# Designing a minibinder against a cryptochrome/DNA photolyase FAD-binding domain-containing protein

The target surface covered by the binder was mostly helical, with tryptophans and small nonpolar side chains lying among glutamines, histidines, lysines and arginines. The 66-residue binder met it with two helices and their connecting loop.

Target sequence: MQHNYRYQLLEAVGKNFDPRFQPELSPHQMLELGVFGGKYMTDCQQEFPKSWFAQAKLCHEFHDPKLNFFGVNASQPLAVWQEKGWIYPEDPRGWFQWYCRYYMGRRIPSEDERQIKRWLAMKRHIAQVKQHCRAGDFTCRRKQRQALLHWAYDSRLL

Starting binder: MRFRRLSEEQRRELRDLLKEFDEQVFIWIFLLDDDDDDEFDESDIRDFIRMVREYVEEFIDIIRRR

This is the structural model for those sequences.
């Protein structure tokens, strides 16, 4: 983990987001629902509020898709994302790590802009699920719905 | 025909946009590899085409910047 990494919290927890960035799920809610096979946040509990982890679906030993809300794998290994150059070096666990730190009040203007744009780009998957699936049919597009949860879109509402 | 050189800012913007497009194509391929292929239909192809057109407009916007 990042033993020497330090950052400033410029905003109150969960407040003063960029108006374009309106995540539908908090990090706490995502962890309770089940995301990333329970793997990504098993070693950073001291950095974030302990309450986020009280009911979190975590697996310290391996990536377990059964912990995901929709029960399917919807992520690739972080190493693949790193090789593609999509990972910000300061947030080596990817978009979700950025989101947790942003939610806590960290602000890095140019990087926040990039990450919010990545989040906006995922909105097309909302439209696709709505177009293909009956509302509330959790057997329809499970992989796409789970991927949306990993980006803080509440795909349970589609 | 003559073409203007890209500024360093335009080159960074292009690199970032290409990385974003690559990520969206990667996600689309990943979703397509689901063993349940019967959920995939013509509407998905049309949505992919729409996505590509949106990125084309963003690439064009980089060129238009002065």
């Amino acid at each position: 983990m990042q033993h020497n990494y330090r950052y400033q919290l410029l905003e109150a927890v969960g407040k003063n987001f960029d108006p374009r960035f309106q995540p539908e799920l908090s990090p706490h809610q995502m962890l309770e629902l089940g995301v990333f096979g329970g793997k990504y946040m098993t070693d950073c509990q001291q950095e974030f509020p302990k309450s986020w982890f009280a009911q979190a679906k975590l697996c310290h030993e391996f990536h377990d898709p059964k912990l995901n809300f929709f029960g399917v794998n919807a992520s690739q290994p972080l190493a693949v994302w790193q090789e593609k150059g999509w990972i910000y070096p300061e947030d080596p666990r990817g978009w979700f790590q950025w989101y947790c730190r942003y939610y806590m009040g960290r602000r890095i203007p140019s990087e926040d802009e990039r990450q919010i744009k990545r989040w906006l780009a995922m909105k097309r998957h909302i439209a696709q699920v709505k177009q293909h699936c009956r509302a509330g049919d959790f057997t329809c597009r499970r992989k796409q719905r789970q991927a949306l949860l990993h980006w803080a879109y509440d795909s349970r509402l589609l | 025909m003559r073409f203007r050189r890209l500024s360093e800012e335009q080159r960074r913007e292009l690199r970032d946009l290409l990385k974003e497009f690559d990520e969206q194509v990667f996600i689309w391929i990943f979703l397509l590899d689901d063993d349940d292929d019967d959920e995939f239909d013509e509407s998905d192809i049309r949505d992919f085409i729409r996505m590509v057109r949106e990125y084309v407009e963003e690439f064009i916007d980089i060129i238009r910047r002065r």

All structures and outcomes were computed, with binding judged from modelled interfaces and never measured. In each round, a script made substitutions in the working design, the best binder so far.

## Round 1: Leu32Phe and Asp41Thr

Binder Leu32, in the first helix, had no steady target contact, while Asp41, in the loop, hydrogen-bonded to target His132. With Leu32Phe and Asp41Thr, computed binding went up, and both were kept.

The new side chains only grazed the target, but binder Trp28 now lay against target His125 and Gln128. The benefit may have been indirect, and neither substitution could be credited alone.

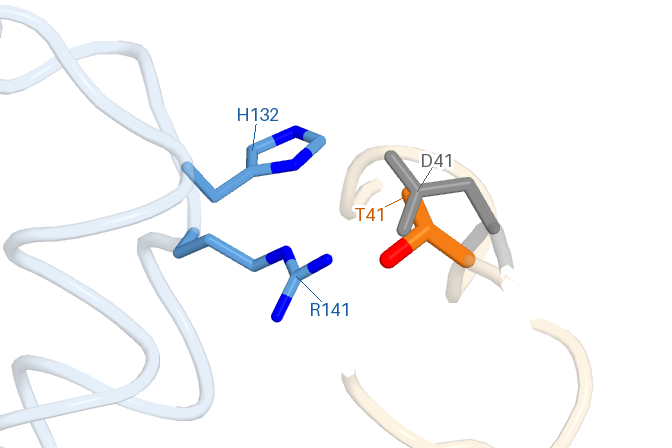
Asp41Thr beside target His132 and Arg141, with the old side chain gray, the new one orange and target residues blue. In every panel, a dashed line is a polar contact in that particular model; the text counts only contacts that most of the models share.

## Round 2: Glu9Arg, Lys19Asp and Glu20Leu

In the binder's first helix, Glu9 had no lasting partner, the Lys19 backbone hydrogen-bonded to target Trp86, and Glu20 formed a salt bridge with target Lys117. The variant came out ahead in the prediction and became the working design.

Leu20 rested against target Arg118 and Ala121, Asp19 brushed Trp86, and Arg9 stayed free. Nonpolar packing at position 20 may have outweighed the lost salt bridge, though this was not tested separately.

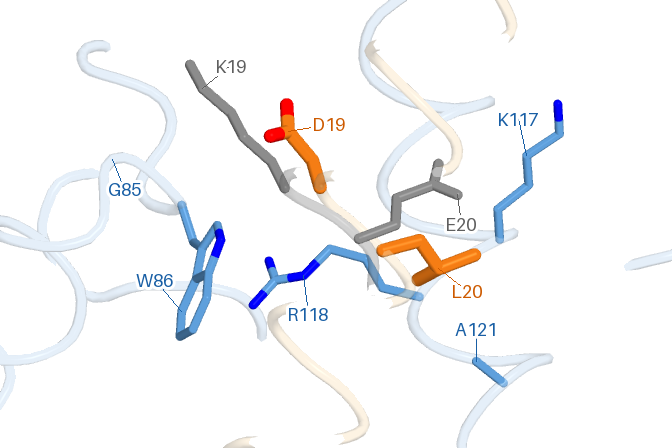
Glu20Leu and Lys19Asp with target Trp86, Lys117, Arg118 and Ala121.

## Round 3: Glu23Leu and Asp37Gly

Binder Glu23, in the first helix, lay against target Trp81 and Trp86 and formed a salt bridge with Arg118; binder loop residue Asp37 had no steady contact. The modelled interaction got stronger, and both substitutions were carried forward.

Leu23 kept the same neighbours, and Gly37 skimmed target Lys143. Binder Asp19 gained a hydrogen bond to target Trp86 and salt bridges to Arg114 and Arg118. Leucine probably suited the aromatic rings better than a carboxylate, while Asp19 took over the charge pairing.

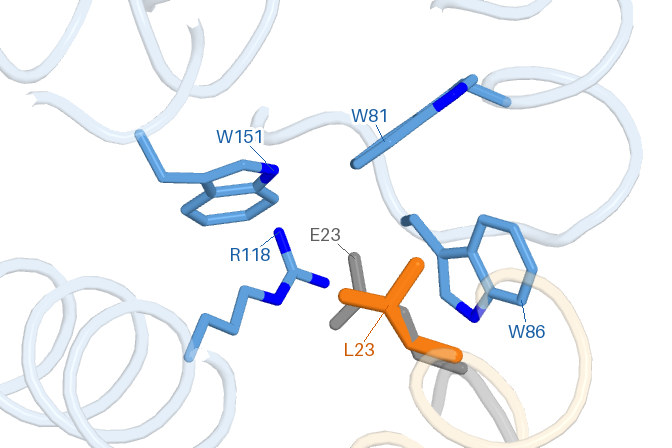
Glu23Leu among target Trp81, Trp86, Arg118 and Trp151.

## Round 4: Leu23Glu and Val56Ala

Binder Leu23 touched target Trp81, Trp86 and Arg118, whereas Val56, in the second helix, had no regular partner. Computed binding went down, and the pair was discarded.

Glu23 hydrogen-bonded to Trp81 and paired with Arg118, but binder Asp19 lost its hydrogen bond and salt bridges. The two carboxylates may have competed for Arg118.

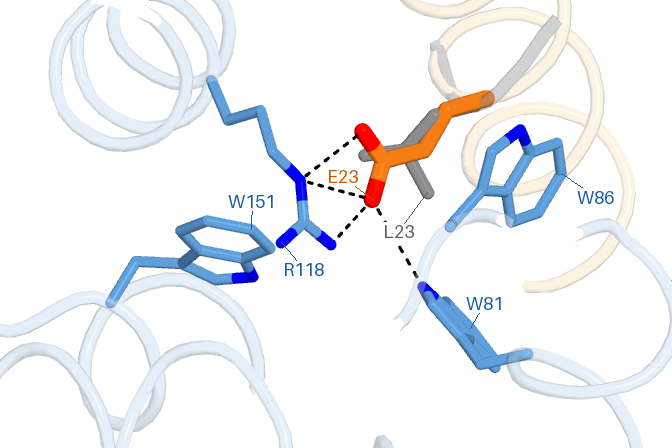
Leu23Glu with target Trp81, Trp86 and Arg118.

## Round 5: Asp16Asn and Arg50Glu

Binder Asp16 made no steady contact, and Arg50, in the second helix, sat near the like charge of target Arg124. Predicted binding was about the same, so the working design stood.

Asn16 remained free and Glu50 scarcely reached Arg124, which may explain why reversing the charge brought no clear gain.

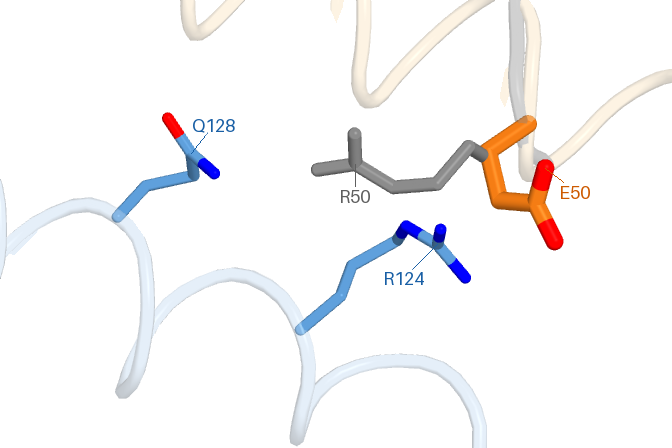
Arg50Glu near target Arg124 and Gln128.

## Round 6: Arg5Gly, Leu23Glu and Phe26Ala

Binder Arg5 had no stable partner, Leu23 sat against the target tryptophans, and Phe26 covered target Gln76, Val80 and Trp86. This variant came out behind in the prediction and was dropped.

Ala26 reached only Trp86, and Glu23 paired with target Arg118 as binder Asp19 lost its polar links. Both reduced packing and added charge plausibly contributed.

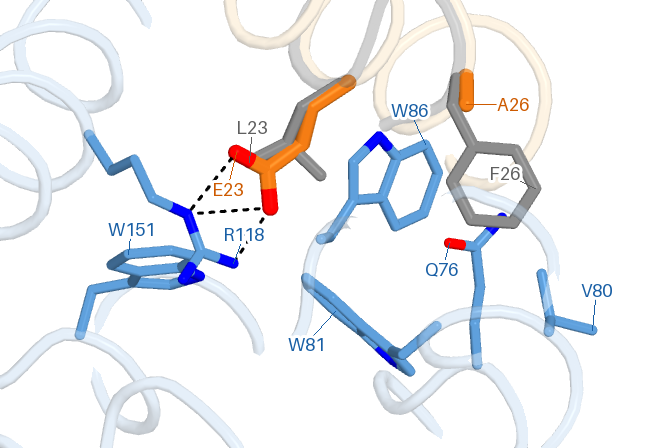
Leu23Glu and Phe26Ala with target Gln76, Val80, Trp81, Trp86 and Arg118.

## Round 7: Leu23Glu, Val56Ala and Arg66Asn

Of these binder residues, only Leu23 steadily touched the target, at Trp81, Trp86 and Arg118. The substitutions weakened the modelled interaction and were not kept.

Glu23 bonded as in round 4, again apparently at the expense of binder Asp19. Ala56 and the terminal Asn66 found no partners.

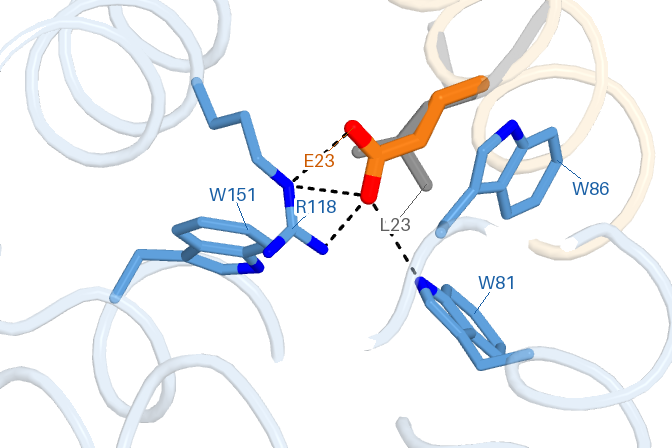
Leu23Glu beside target Trp81, Trp86, Arg118 and Trp151.

## Round 8: Phe26Met, Phe30Glu and Glu54Gln

Binder Phe26 touched target Gln76, Val80 and Trp86, and binder Phe30 lay across target Ala74, Ser75, Gln76 and Lys143. In the second helix, Glu54 paired with target Arg124. Computed binding fell, leaving the working design unchanged.

Met26 contacted target Lys84 and Trp86, and Gln54 hydrogen-bonded to Arg124. Glu30 gained hydrogen bonds to target Asn73 and Gln76 and a salt bridge to Lys143. These polar links apparently could not replace the aromatic packing, though the individual effects were unresolved.

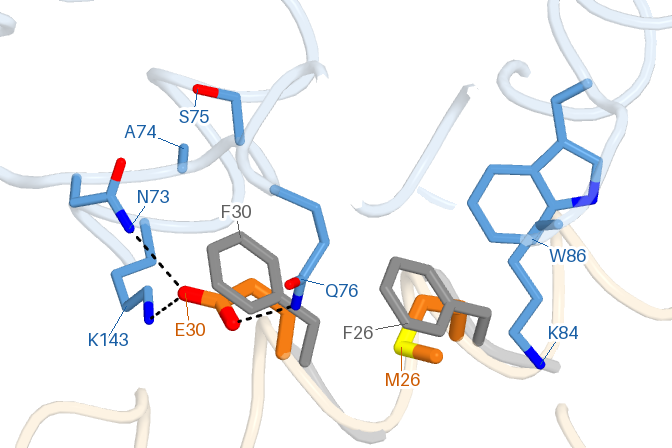
Phe30Glu and Phe26Met with target Asn73 through Gln76, Lys84, Trp86 and Lys143.

## Round 9: Asp16Asn, Leu23Glu and Phe26Ala

Binder Asp16 was unengaged, while Leu23 and Phe26 covered the patch around target Trp86. The prediction put this variant behind, and it was set aside.

Glu23 held only a salt bridge to target Arg118, Ala26 hardly met target Gln76, and Asn16 grazed target Arg114. Uncovering the tryptophan patch was a likely cost, along with the lost bonds of binder Asp19.

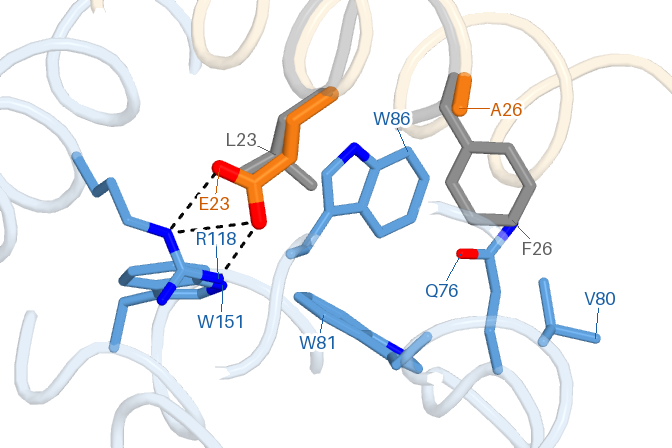
Leu23Glu and Phe26Ala near target Gln76, Trp81, Trp86 and Arg118.

## Round 10: Leu23Glu and Ile29Ala

Binder Leu23 leaned on the target tryptophans and Arg118; Ile29, on the same binder helix, lacked a steady contact. The modelled interaction got weaker, and neither substitution was retained.

Ala29 was also unengaged. Glu23 bonded to target Trp81 and Arg118 while binder Asp19 lost its links, again pointing to position 23.

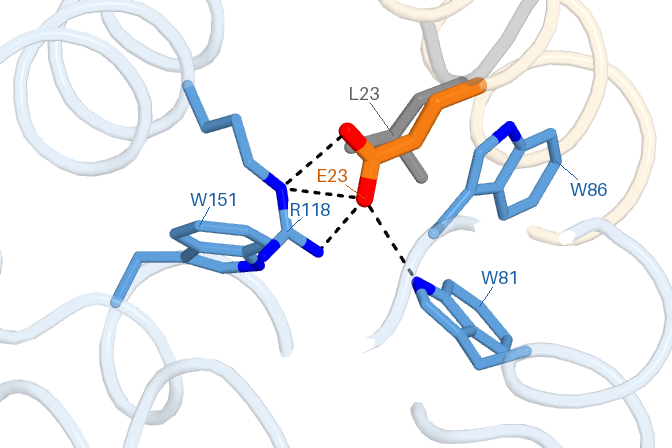
Leu23Glu against target Trp81, Trp86 and Arg118.

## Round 11: Asp16Asn and Leu23Glu

Binder Asp16 had no consistent partner, and Leu23 contacted target Trp81, Trp86 and Arg118. Replacing them lowered computed binding, so the working design stayed.

Glu23 paired with Arg118, and the bonds of binder Asp19 disappeared. Because Asp16Asn had been part of a neutral pair in round 5, Leu23Glu was the probable cause.

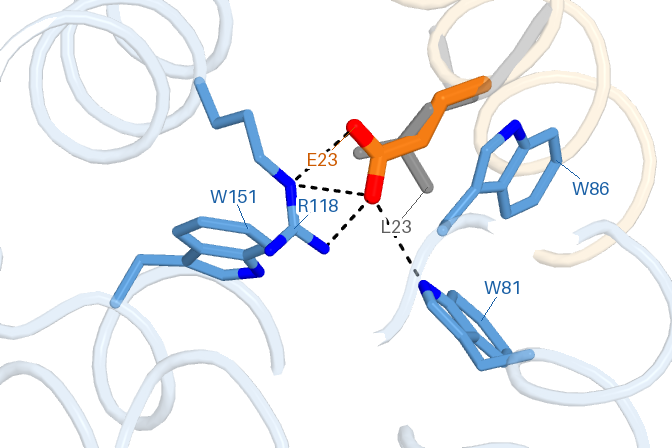
Leu23Glu amid target Trp81, Trp86, Arg118 and Trp151.

## Round 12: Leu20Trp, Leu23Val and Leu31Glu

Along the binder's first helix, Leu20 touched target Lys117 and Arg118, Leu23 the tryptophan patch, and Leu31 target Lys143 and Gln144. Computed binding went down sharply, and the variant was rejected.

Trp20 lay against target Lys117 and Ala121, and Val23 kept leucine's partners. Glu31 turned to target Ser75 and the Gln76 backbone, while binder Phe30 lost its packing with target Ala74 and Ser75. A charge at position 31 may have disrupted this region, but the size changes at 20 and 23 could also have mattered.

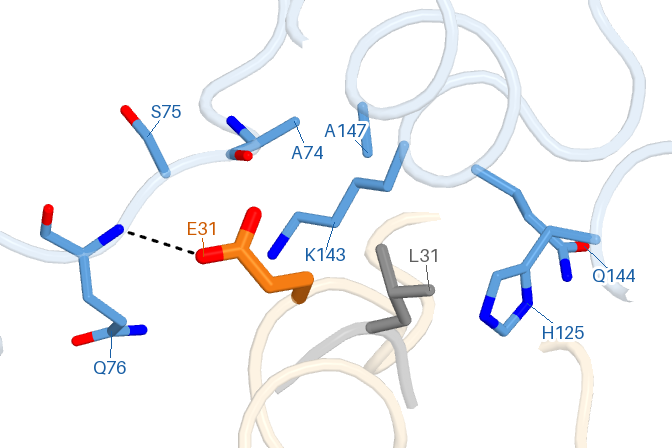
Leu31Glu with target Ala74, Ser75, Gln76, Lys143 and Gln144.

## Round 13: Phe26Glu and Leu31Tyr

Binder Phe26 covered target Gln76, Val80 and Trp86, and binder Leu31 met target Lys143 and Gln144. The pair came out behind in the prediction and was not adopted.

Glu26 formed a salt bridge with target Lys84 but left Gln76 and Val80. Tyr31 gave up Lys143 for target His125 and Ala147. The original nonpolar side chains probably fitted better at one or both sites.

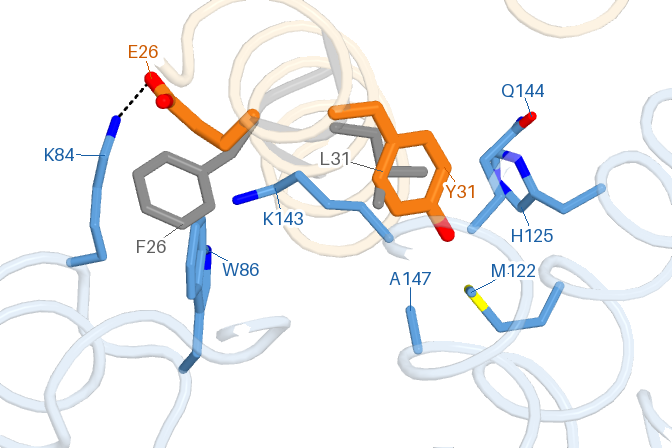
Leu31Tyr and Phe26Glu with target Lys84, Trp86, His125, Gln144 and Ala147.

## Round 14: Asp19Asn and Leu23Glu

Binder Asp19 bonded to target Trp86, Arg114 and Arg118, a helical turn from binder Leu23 on the tryptophans. A weaker modelled interaction resulted, and the working design was retained.

Neutral Asn19 made only a backbone hydrogen bond to Trp86, and Glu23 paired with Arg118. Removing the neighbouring carboxylate did not rescue Glu23, suggesting that repulsion between the two was not the whole explanation.

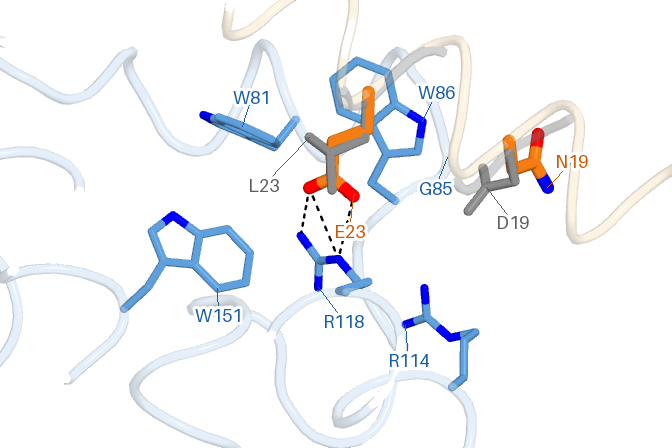
Leu23Glu and Asp19Asn with target Trp81, Trp86, Arg114 and Arg118.

## Round 15: Leu31Phe, Arg50Tyr and Met51Asn

Binder Leu31 touched target Lys143 and Gln144; binder Met51 rested on target Arg124, with binder Arg50 nearby. Computed binding declined, and none of the substitutions was kept.

Phe31 shifted from Lys143 to target His125 and Ala147, as tyrosine had. Tyr50 brushed Arg124, and Asn51 hydrogen-bonded to it. A ring may fit position 31 poorly, but the contacts gave no clear explanation.

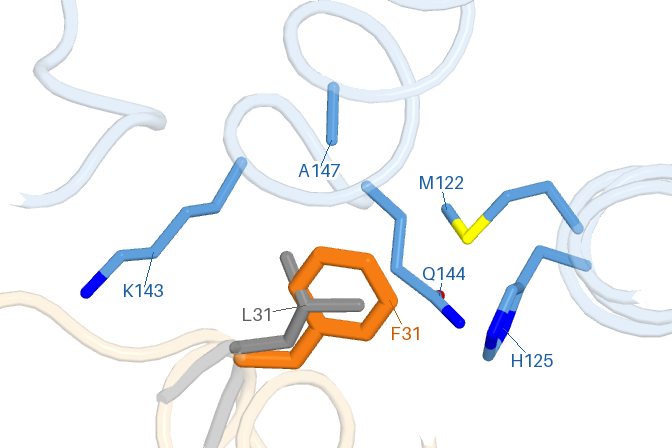
Leu31Phe among target His125, Lys143, Gln144 and Ala147.

## Round 16: Gln24Lys and Glu54Leu

Binder Gln24 lay against target Ala121, and binder Glu54 formed a salt bridge with target Arg124. In the prediction the variant fell behind, so it was discarded.

Lys24 still touched Ala121 but brought positive charge near Arg124, while Leu54 lost contact. Repulsion, possibly compounded by the missing salt bridge, was a likely reason.

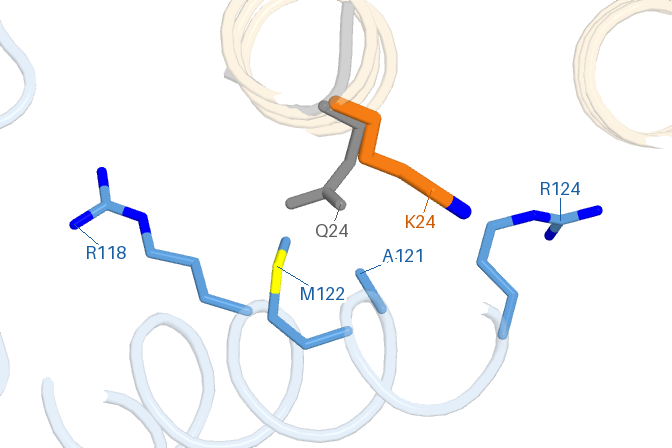
Gln24Lys near target Arg118, Ala121, Met122 and Arg124.

## Round 17: Leu20Ala, Phe26Asn and Glu54Phe

Binder Leu20 contacted target Lys117 and Arg118, binder Phe26 spanned target Gln76, Val80 and Trp86, and binder Glu54 paired with target Arg124. The modelled interaction weakened, and the set was dropped.

Ala20 and Phe54 had no steady partners, and Asn26 retained only Trp86. Lost packing along the first helix probably contributed.

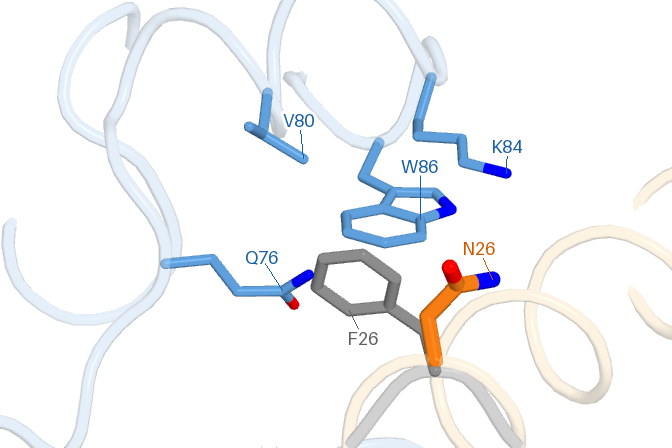
Phe26Asn with target Gln76, Val80, Lys84 and Trp86.

## Round 18: Leu23Met, Glu39Tyr and Glu54Ala

In the binder, Leu23 occupied the tryptophan patch, the backbone of loop residue Glu39 bonded to target Arg141, and Glu54 paired with target Arg124. Computed binding held roughly level, and the working design remained.

Met23 kept leucine's partners and Tyr39 kept the backbone bond, which likely explained the tolerance. Ala54 lost the salt bridge, suggesting that it was dispensable unless the other substitutions compensated.

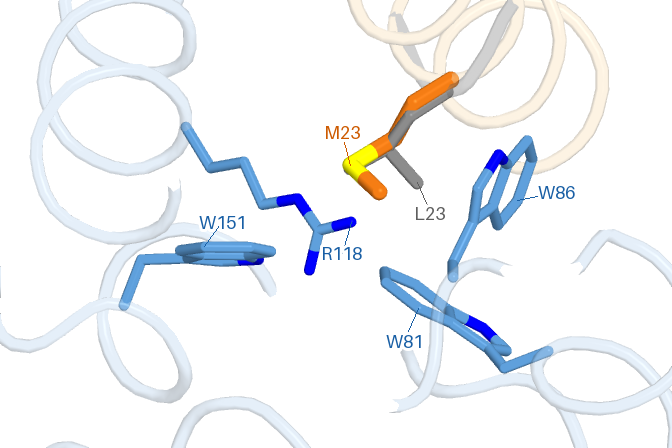
Leu23Met among target Trp81, Trp86, Arg118 and Trp151.

## The resulting design

The best design came from round 3 and carried Glu9Arg, Lys19Asp, Glu20Leu, Glu23Leu, Leu32Phe, Asp37Gly and Asp41Thr. It came out far ahead of the start in the prediction, with a confidently modelled interface.

Final binder: MRFRRLSERQRRELRDLLDLFDLQVFIWIFLFDDDDGDEFTESDIRDFIRMVREYVEEFIDIIRRR

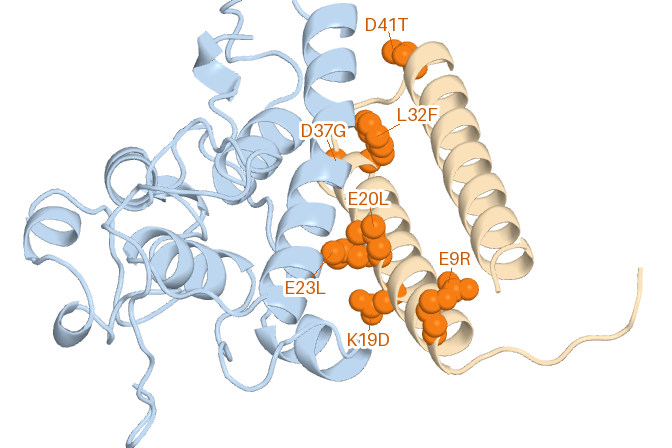
The whole final complex, with the target pale blue, the binder pale orange and side chains that differ from the start as orange spheres.

## What this target wanted from a binder

The predictions favored a nonpolar face on the binder's first helix. The evidence was strongest at position 23, where leucine suited target Trp81 and Trp86 and methionine appeared tolerated. Combined substitutions also supported keeping binder Phe26 and Phe30 over the region around target Gln76, and leucines at binder positions 20 and 31 against long target side chains such as those of Lys117 and Lys143.

Acidic binder residues bordered this face: Asp19 paired with target Arg114 and Arg118, while Asp22, Asp36, Asp44 and Asp47, which were never varied, paired with target Lys84, Lys143, Arg141 and Arg124, respectively.

The predictions argued against glutamate at binder position 23. Less certainly, since other substitutions came along, they disfavored replacing either Phe26 or Phe30, placing glutamate or a ring at 31, and placing lysine at 24. Even on this positively charged surface, computed binding was best with acidic groups around the nonpolar patch and hydrophobic side chains on it.